Editing an antibody against dihydrolipoamide acyltransferase

A single arginine stood out among the many glutamates of the site studied here, on dihydrolipoamide acyltransferase from Actinomycetota. The binder was an antibody Fv, made of heavy and light variable domains. Every structure and binding outcome below was predicted, and none was measured.

The target sequence, possibly one domain of the protein: MGTSDPPIDVRIPHSGLVEEAVVLEWLVDDGQVVEAGVRLVVIELEKINLEIESPASGRIVILVPASDTEVVVGTTIAQIYA

The starting antibody: VH: QVQLQESGPGLVKPSETLSLTCTVSGGSSEISDDYWGWIRQPPGKGLEWIGSISSSGTTSYNPSLKSRVTISVDTSKNQFSLKMNSMTAADTAVYYCARAPVEPWDGIVYMLLGLFDYWGQGTLVTVSS VL: QSALTQPPSVSGAPGQRVAISCTGSSADIGSRTSVHWYQQLPRTAPKLLIYGDDKRASGVPDRFSGSQSGTSASLVITGLQPEDEADYFCQSYVRYSRPVVFGTGTKVTVL

Backbone model:
């Protein structure tokens, strides 16, 4: 595809003093073609569960799988390739 | 204001399939980005979550019921539905549909609250021969 | 699935304080969980009363309060009134991927 186009990052959002999050469940498959606004993933920050929508249309590459492992806030957990 | 209304048969024979529909109205008149759930209550007893569905069709089910439950959504009709196979007398209950809201957090991020803020009036389903 | 344990009934005179406990295993109630409470008036659907352990839903009087500690949650009604006679259910929410679990229910009787 367009190898010169940079991907769009999907990142764990910042929330006050919280420094770590958990990726609970991916709602799409690695390599799936998604449209902007499609629900991608559920994460946990402390007692809060957050759902992140795709910022762009394209093929998703999942970088951080769902697990019990804590991940630093701001980490790129997937990328969307047009 | 969002309103929910259950519809379907009030009587089901043992071993047959229950089919219920919840119609969502008020507010925008569209099934929104929220989650939509089915909860039941046997007469004089407590509440049991059956399962939930998003407008995009993502489902989650009570593990004890998952093998015989299917929840579906038809956004063009502002409806979501419950099918439950192999009904028995133990399944006699009032069945509720309910909204499980999400709240905007930041941009494309939404907070899942895990609660039910609007409920239908409920429909009694009796399983009897 | 297991249910959260509540006393079957509690009672109080008008103006008094009643408390309803909601107890679960550490898997159902703990430091990473939220507890919600519902009021169910006779022959009606449940109504959200308290959410996120201690926040009142819109229109709920401040005589209703909630809290969570350890594997237990509590709903307190102060200044008990006749219209508070109802069934009350707790509900835990652990995380998106876990089942929603309701309590066994408590009937509040106003004497």
């Amino acid at each position: 595809m367009g190898t010169s186009d940079p991907p769009i990052d999907v990142r764990i959002p910042h929330s006050g003093l919280v420094e770590e999050a958990v990726v609970l469940e991916w709602l799409v498959d690695d390599g799936q073609v998604v449209e902007a606004g499609v629900r991608l993933v559920v994460i946990e920050l402390e007692k809060i569960n957050l759902e992140i929508e795709s910022p762009a249309s394209g093929r998703i590459v999942i970088l951080v799988p769902a697990s019990d492992t804590e991940v630093v806030v701001g980490t790129t957990i997937a990328q969307i390739y047009a | 204001q969002v309103q929910l209304q259950e519809s379907g048969p009030g009587l089901v024979k043992p071993s047959e399939t229950l089919s219920l529909t919840c119609t969502v109205s008020g507010g925008s008149s569209e099934i929104s980005d929220d989650y939509w759930g089915w909860i039941r209550q046997p007469p004089g007893k407590g509440l049991e979550w059956i399962g939930s569905i998003s407008s995009s069709g993502t489902t989650s089910y009570n593990p004890s019921l998952k093998s015989r439950v299917t929840i579906s959504v038809d956004t063009s009709k502002n409806q979501f539905s419950l099918k439950m196979n192999s009904m028995t007398a133990a399944d006699t209950a009032v069945y509720y549909c309910a909204r499980a809201p999400v709240e905007p957090w930041d941009g494309i991020v939404y907070m899942l609250l895990g609660l039910f803020d609007y409920w239908g009036q409920g429909t009694l389903v009796t399983v009897s021969s | 699935q297991s249910a959260l344990t509540q006393p079957p009934s509690v009672s109080g005179a008008p103006g008094q304080r009643v408390a309803i406990s909601c107890t679960g295993s550490s898997a159902d109630i703990g430091s990473r969980t939220s507890v919600h409470w519902y009021q169910q008036l006779p022959r009606t659907a449940p109504k959200l009363l308290i959410y996120g352990d201690d926040k009142r839903a819109s229109g709920v009087p401040d005589r209703f309060s909630g809290s969570q500690s350890g594997t237990s949650a509590s709903l307190v009604i102060t200044g008990l009134q006749p219209e508070d006679e109802a069934d009350y259910f707790c509900q835990s929410y652990v995380r998106y991927s876990r089942p929603v679990v309701f309590g066994t229910g408590t009937k509040v009787t106003v004497l």

Numbering ran sequentially along each chain, without an antibody numbering scheme. In the starting model, the third heavy loop lay along a target strand, with heavy I108, Y110 and L112 pairing backbone to backbone with target E53, E51 and N49, respectively. Heavy D33 met the arginine, target R39, while charged light residues reached target E44, K47, D68 and E70. Each mutant was made from the best design so far and compared with it, and its edits were kept only if the prediction improved.

The first mutant combined two heavy edits, W to A at position 105 and I to F at position 108. Predicted affinity decreased. Heavy W105 had rested on target I48 and L50, whereas alanine made no lasting contact. Heavy F108 kept the backbone bond to target E53 and the packing against E53 and P55, but neighbouring heavy V109 lost target I52. Reduced hydrophobic cover was a plausible cause, though neither edit was tested alone.

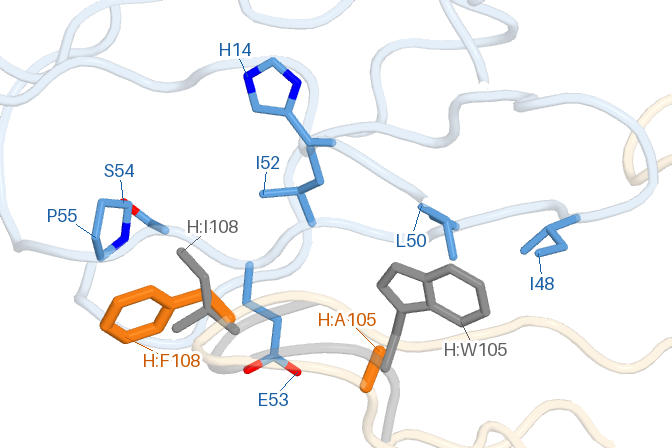
Heavy W to A at position 105 and I to F at position 108, with old side chains gray, new ones orange, and target residues including I48, L50, E53 and P55 blue. In every panel, a dashed line is a polar contact in that particular model; only those that persist from model to model count as bonds in the text.

Light D to E at position 53 left predicted affinity about the same. The longer acid preserved the salt bridge to target K47, although light T33 lost its backbone hydrogen bond to that residue. The flexible lysine apparently accommodated either length of partner.

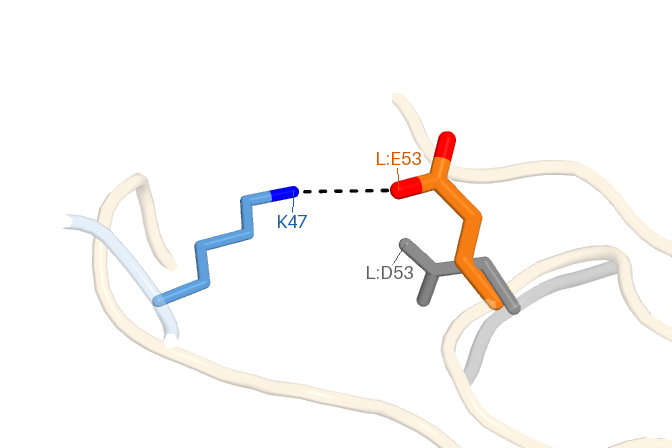
Light D to E at position 53, beside target K47.

The next mutant carried heavy L to F at position 112 and light R to Y at position 95. By the model, it was far less likely to bind. Heavy F112 kept the backbone bond to target N49 but gave up leucine's packing against V42, N49 and E51. Light Y95 still lay against target L24 but, being neutral, could not replace the salt bridge to D68. Either loss, or both, could have mattered.

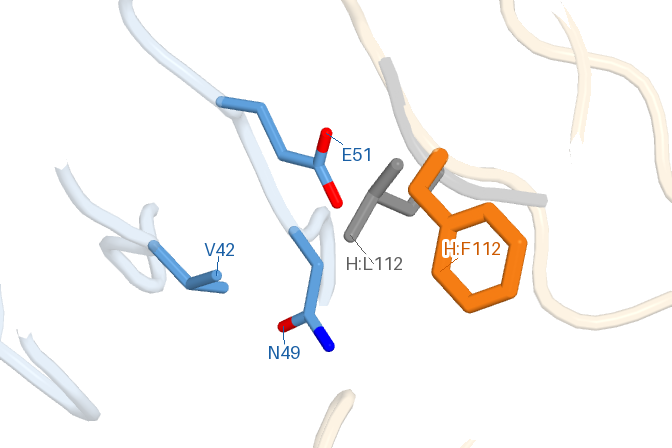
Heavy L to F at position 112, with target V42, N49 and E51.

Two light edits, Y to R at position 93 and R to Q at position 98, were together predicted to stabilize the complex. Light Y93 had leaned on target N49, yet neither new residue held a steady contact. Nearby light R95, however, gained a salt bridge to target E44. The benefit may therefore have been indirect, through the arrangement of the loop, and could not be assigned to one edit. Both were carried forward.

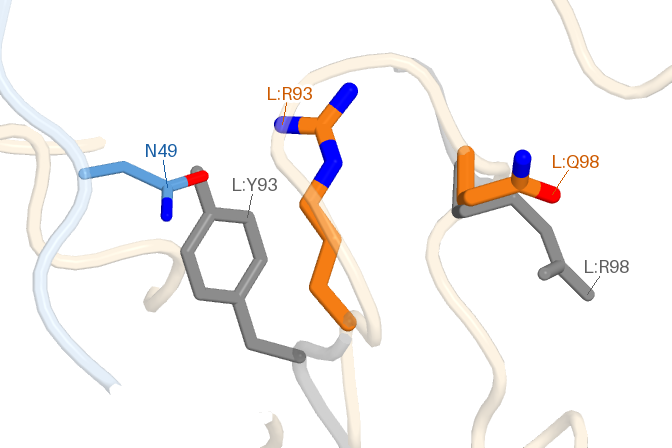
Light Y to R at position 93 and R to Q at position 98, with target N49.

With heavy Y to F at position 35 and heavy Y to I at position 110, predicted affinity decreased sharply. Heavy Y35 had both touched target E51 and hydrogen bonded to it. Phenylalanine, lacking the hydroxyl, only grazed target R39. Heavy I110 retained the backbone bond to target E51 but no longer lay against E53. Backbone pairing thus seemed insufficient without support from one or both tyrosines.

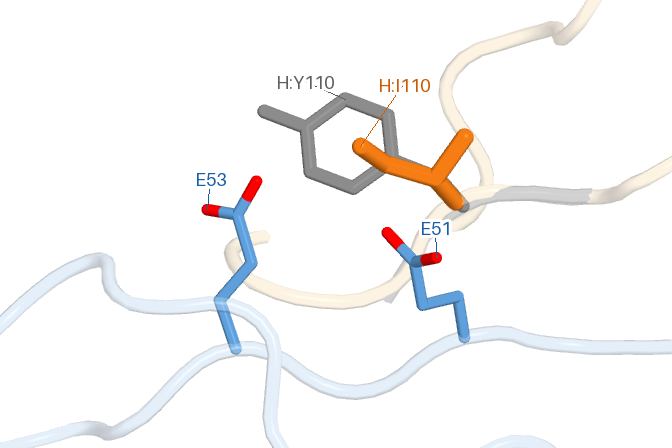
Heavy Y to I at position 110, with target E51 and E53.

Heavy D to G at position 34, paired with heavy L to S at position 112, was predicted to destabilize the complex. The small, polar serine held the backbone bond to target N49 but supplied none of leucine's packing. Heavy D34 had only brushed target R39, but in this mutant its neighbour, heavy D33, lost the hydrogen bond and salt bridge it had by then with that arginine. The cost could have arisen in either loop.

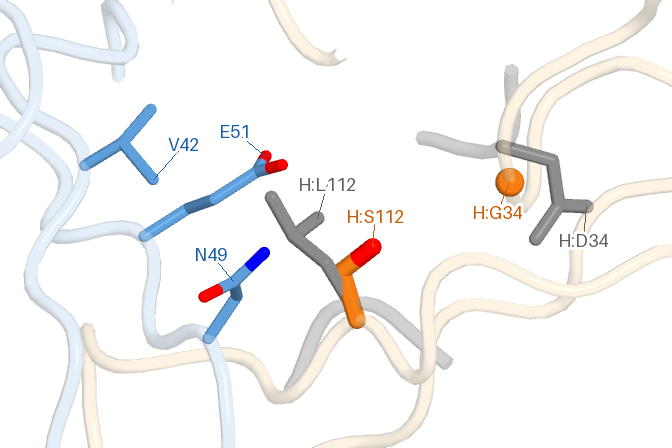
Heavy L to S at position 112 and D to G at position 34, with target V42, N49 and E51.

Another mutant joined heavy D to N at position 34 with light D to A at position 53, and the model judged it less likely to bind. Alanine removed the salt bridge to target K47 that glutamate had preserved. Heavy N34 remained at the fringe of target R39, and heavy D33 again let go of that residue. New backbone hydrogen bonds from light Y96 and S97 to target E25 apparently did not compensate.

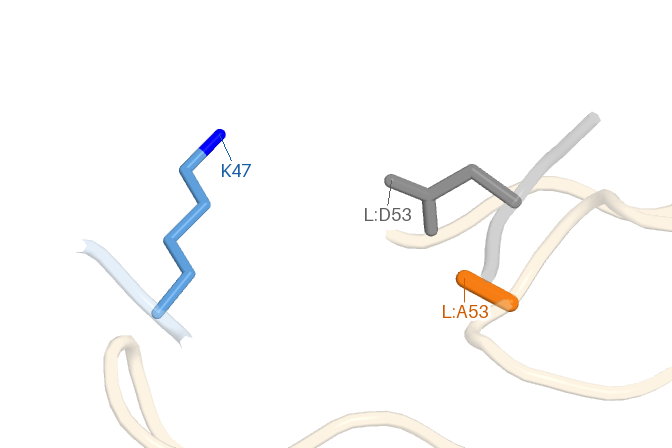
Light D to A at position 53, beside target K47.

Heavy Y to D at position 110 and light R to H at position 95 together decreased predicted affinity. Heavy D110 kept its backbone bond but placed a negative charge near target E51 and E53. Light H95, shorter than arginine and mostly uncharged, stayed against target L24 without bridging to E44 or D68. Both edits seemed poorly matched to an acidic surface, one adding repulsion and the other removing attraction.

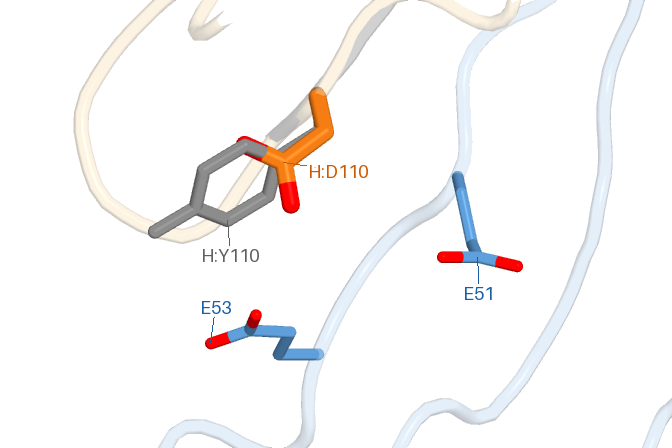
Heavy Y to D at position 110, with target E51 and E53.

After heavy L to R at position 112, the antibody was about as likely to bind as before, by the model. Arginine only skimmed target K47, I48 and N49, and the antibody shifted on the target. Heavy G107 now paired with the backbone of target E53, heavy I108 met target L50, and heavy V109 met target R39 as heavy D33 left it. The new contacts may have offset the lost ones, so the result did not show that arginine fitted leucine's place.

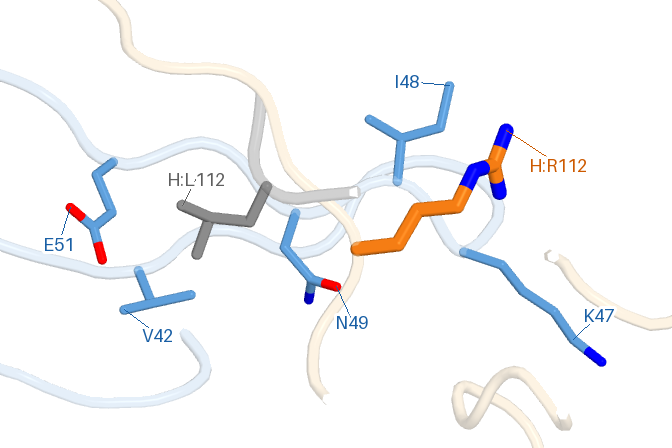
Heavy L to R at position 112, with target V42, K47, I48, N49 and E51.

Heavy V to R at position 109 was predicted to destabilize the complex greatly. Valine had sat against the hydrophobic target residues P13, L50 and I52. Arginine kept P13 and I52 but lost L50, and adjacent heavy I108 stopped packing against target E53 and P55. A long, charged side chain probably suited this nonpolar patch badly enough to disturb its neighbours.

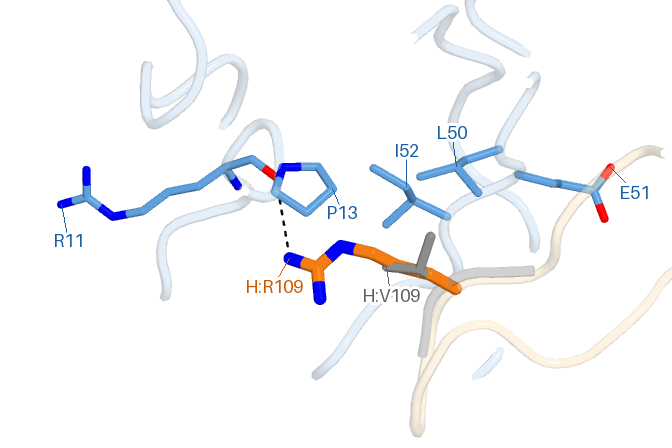
Heavy V to R at position 109, with target residues including P13, L50 and I52.

Heavy D to R at position 33 increased predicted affinity. Aspartate had formed a salt bridge with target R39 while lying near the like charge of E53. Arginine reversed the arrangement, bridging to E53 and lying near R39, with the backbone hydrogen bond to R39 intact. Each version mixed attraction with repulsion, but a positive charge plausibly suited the mostly acidic site better. The edit was carried forward.

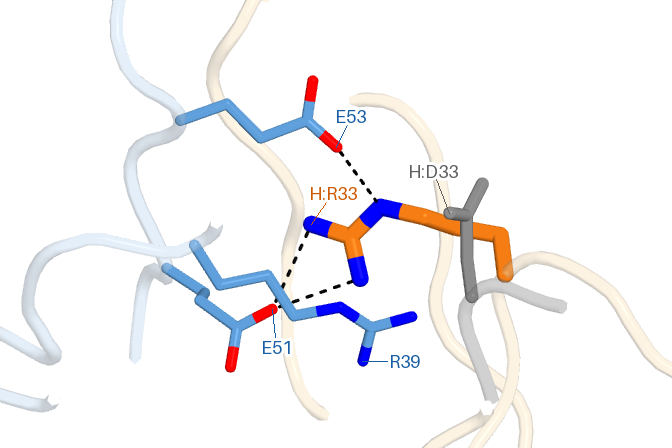
Heavy D to R at position 33, with target R39, E51 and E53.

Light Y to G at position 96 made little difference to the predicted stability of the complex. Its packing against target V42 and backbone hydrogen bond to N49 disappeared, and light R95 lost target L24 and D68. Meanwhile light R32, Q68 and R93 gained contacts with target E44, K47 and N49, respectively, which may have balanced the losses.

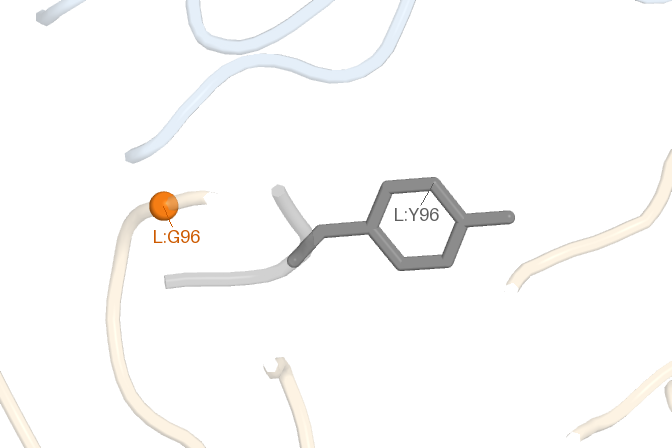
Light Y to G at position 96, with the old binder laid onto the new pose and no target residue near enough to draw.

With heavy W to F at position 105, predicted affinity held roughly steady. The smaller ring stayed on target L50 and exchanged I48 for S15. Set beside the earlier mutant containing alanine here, this suggested that covering L50 mattered more than having tryptophan itself.

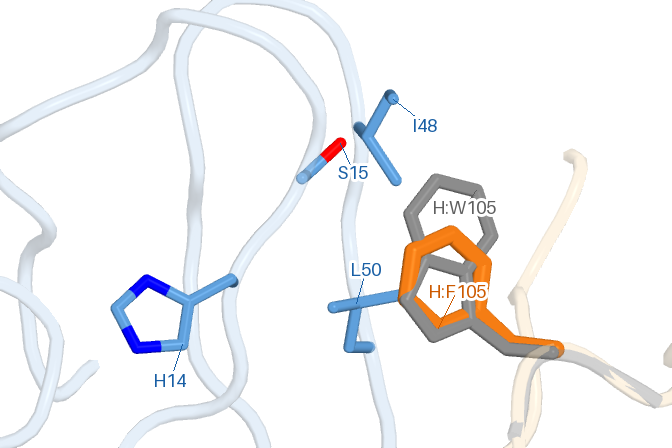
Heavy W to F at position 105, with target H14, S15, I48 and L50.

Light S to M at position 34 was predicted neither to stabilize nor to destabilize the complex appreciably. Methionine settled against target K47, which serine had scarcely reached. Extra nonpolar contact with a lysine already in a salt bridge seemed to add little.

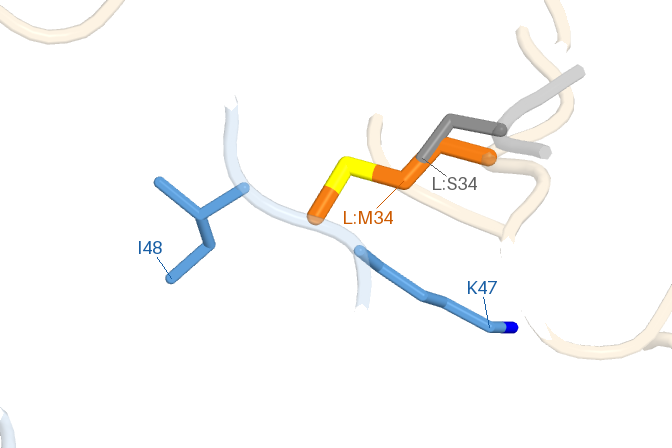
Light S to M at position 34, with target K47 and I48.

Heavy L to F at position 112 was then tried alone, and predicted affinity decreased. Phenylalanine kept the backbone bond and packing with target N49 but lost V42 and E51. The flat ring apparently fitted this surface less well than branched leucine. The larger drop when light Y95 had accompanied it hinted at a separate cost for that light edit, although the parent designs differed.

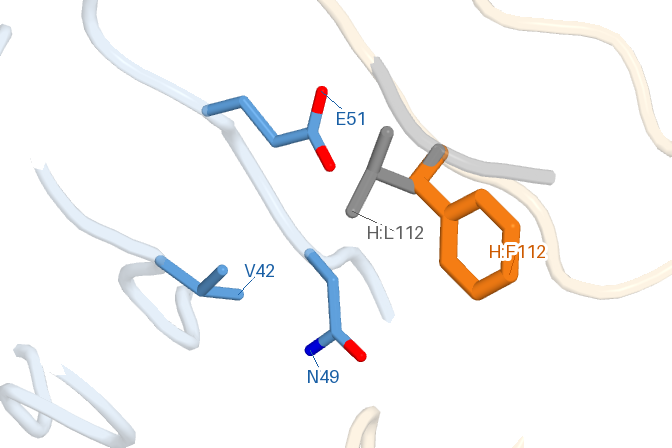
Heavy L to F at position 112, beside target V42, N49 and E51.

Heavy R to W at position 33 and light R to H at position 95 gave a mutant much less likely to bind, by the model. Heavy W33 retained the backbone hydrogen bond to target R39, but only rested against E53 where arginine had formed a salt bridge. Light H95 again kept target L24 and lost E44 and D68. Removing positive charge from separate acidic patches was the likely cause, with each edit's share unresolved.

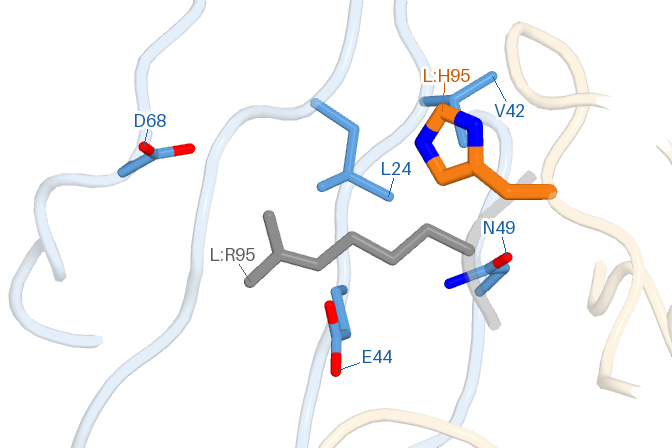
Light R to H at position 95, with target residues including L24, E44 and D68.

Heavy S to N at position 55, combined with light Y to G at position 96, left predicted affinity essentially unchanged. Asparagine maintained the hydrogen bond to target R39, and heavy S56 also bonded to it. Light G96 lost target V42 and N49, while light R32 and R93 again picked up packing against target E44 and N49. As before, other light residues seemed able to cover for the tyrosine.

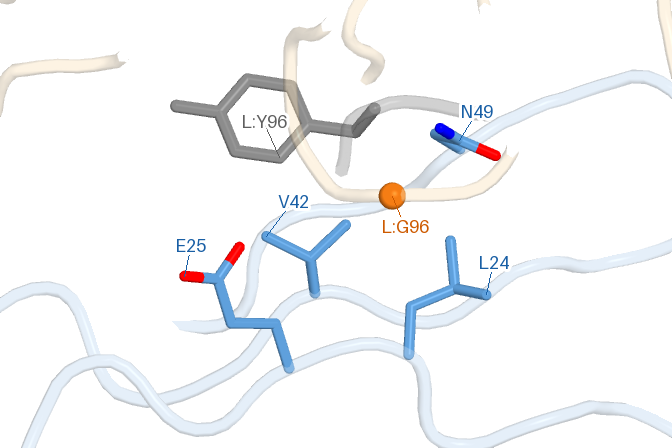
Light Y to G at position 96, with target L24, E25, V42 and N49.

The best design overall carried light Y to R at position 93, light R to Q at position 98 and heavy D to R at position 33. Its predicted affinity was far higher than that of the starting antibody, and its interface was modelled with confidence.

The final antibody: VH: QVQLQESGPGLVKPSETLSLTCTVSGGSSEISRDYWGWIRQPPGKGLEWIGSISSSGTTSYNPSLKSRVTISVDTSKNQFSLKMNSMTAADTAVYYCARAPVEPWDGIVYMLLGLFDYWGQGTLVTVSS VL: QSALTQPPSVSGAPGQRVAISCTGSSADIGSRTSVHWYQQLPRTAPKLLIYGDDKRASGVPDRFSGSQSGTSASLVITGLQPEDEADYFCQSRVRYSQPVVFGTGTKVTVL

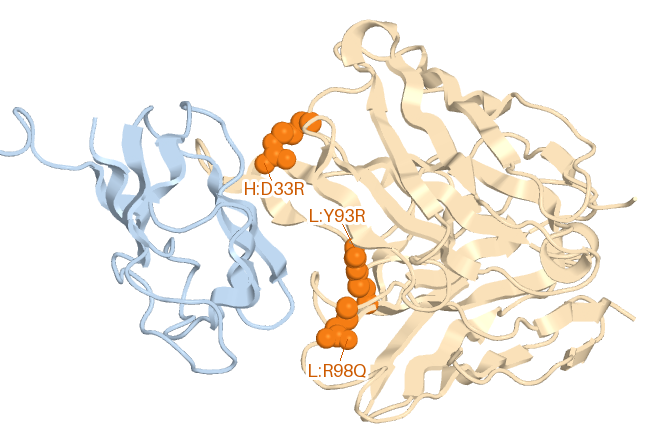
The whole final complex, with the target pale blue, the binder pale orange and the side chains that differ from the start as orange spheres.

The predictions favored a heavy loop paired with the target backbone from N49 to E53 and supported by well-fitted hydrophobic side chains. Valine suited heavy position 109, against target P13, L50 and I52, and leucine suited heavy position 112, against target V42, N49 and E51. Either tryptophan or phenylalanine served at heavy position 105, sharing target L50 with heavy M111. Evidence from paired edits also supported keeping heavy Y35 and Y110 against target E51 and E53.

Around that core, the predictions favored complementary charge: arginine at heavy position 33 for target E53 and, less directly shown, arginine at light position 95 for target E44 and D68 and an acid at light position 53 for target K47. Light R93 and Q98 were favored as a pair despite lacking steady contacts, while light positions 34 and 96 and heavy position 55 tolerated the edits tried. The changes to avoid, by the model, were arginine at heavy position 109, phenylalanine at heavy position 112, and combinations that stripped packing from the heavy loop, set an acid beside the target's glutamates or removed the arginines facing them.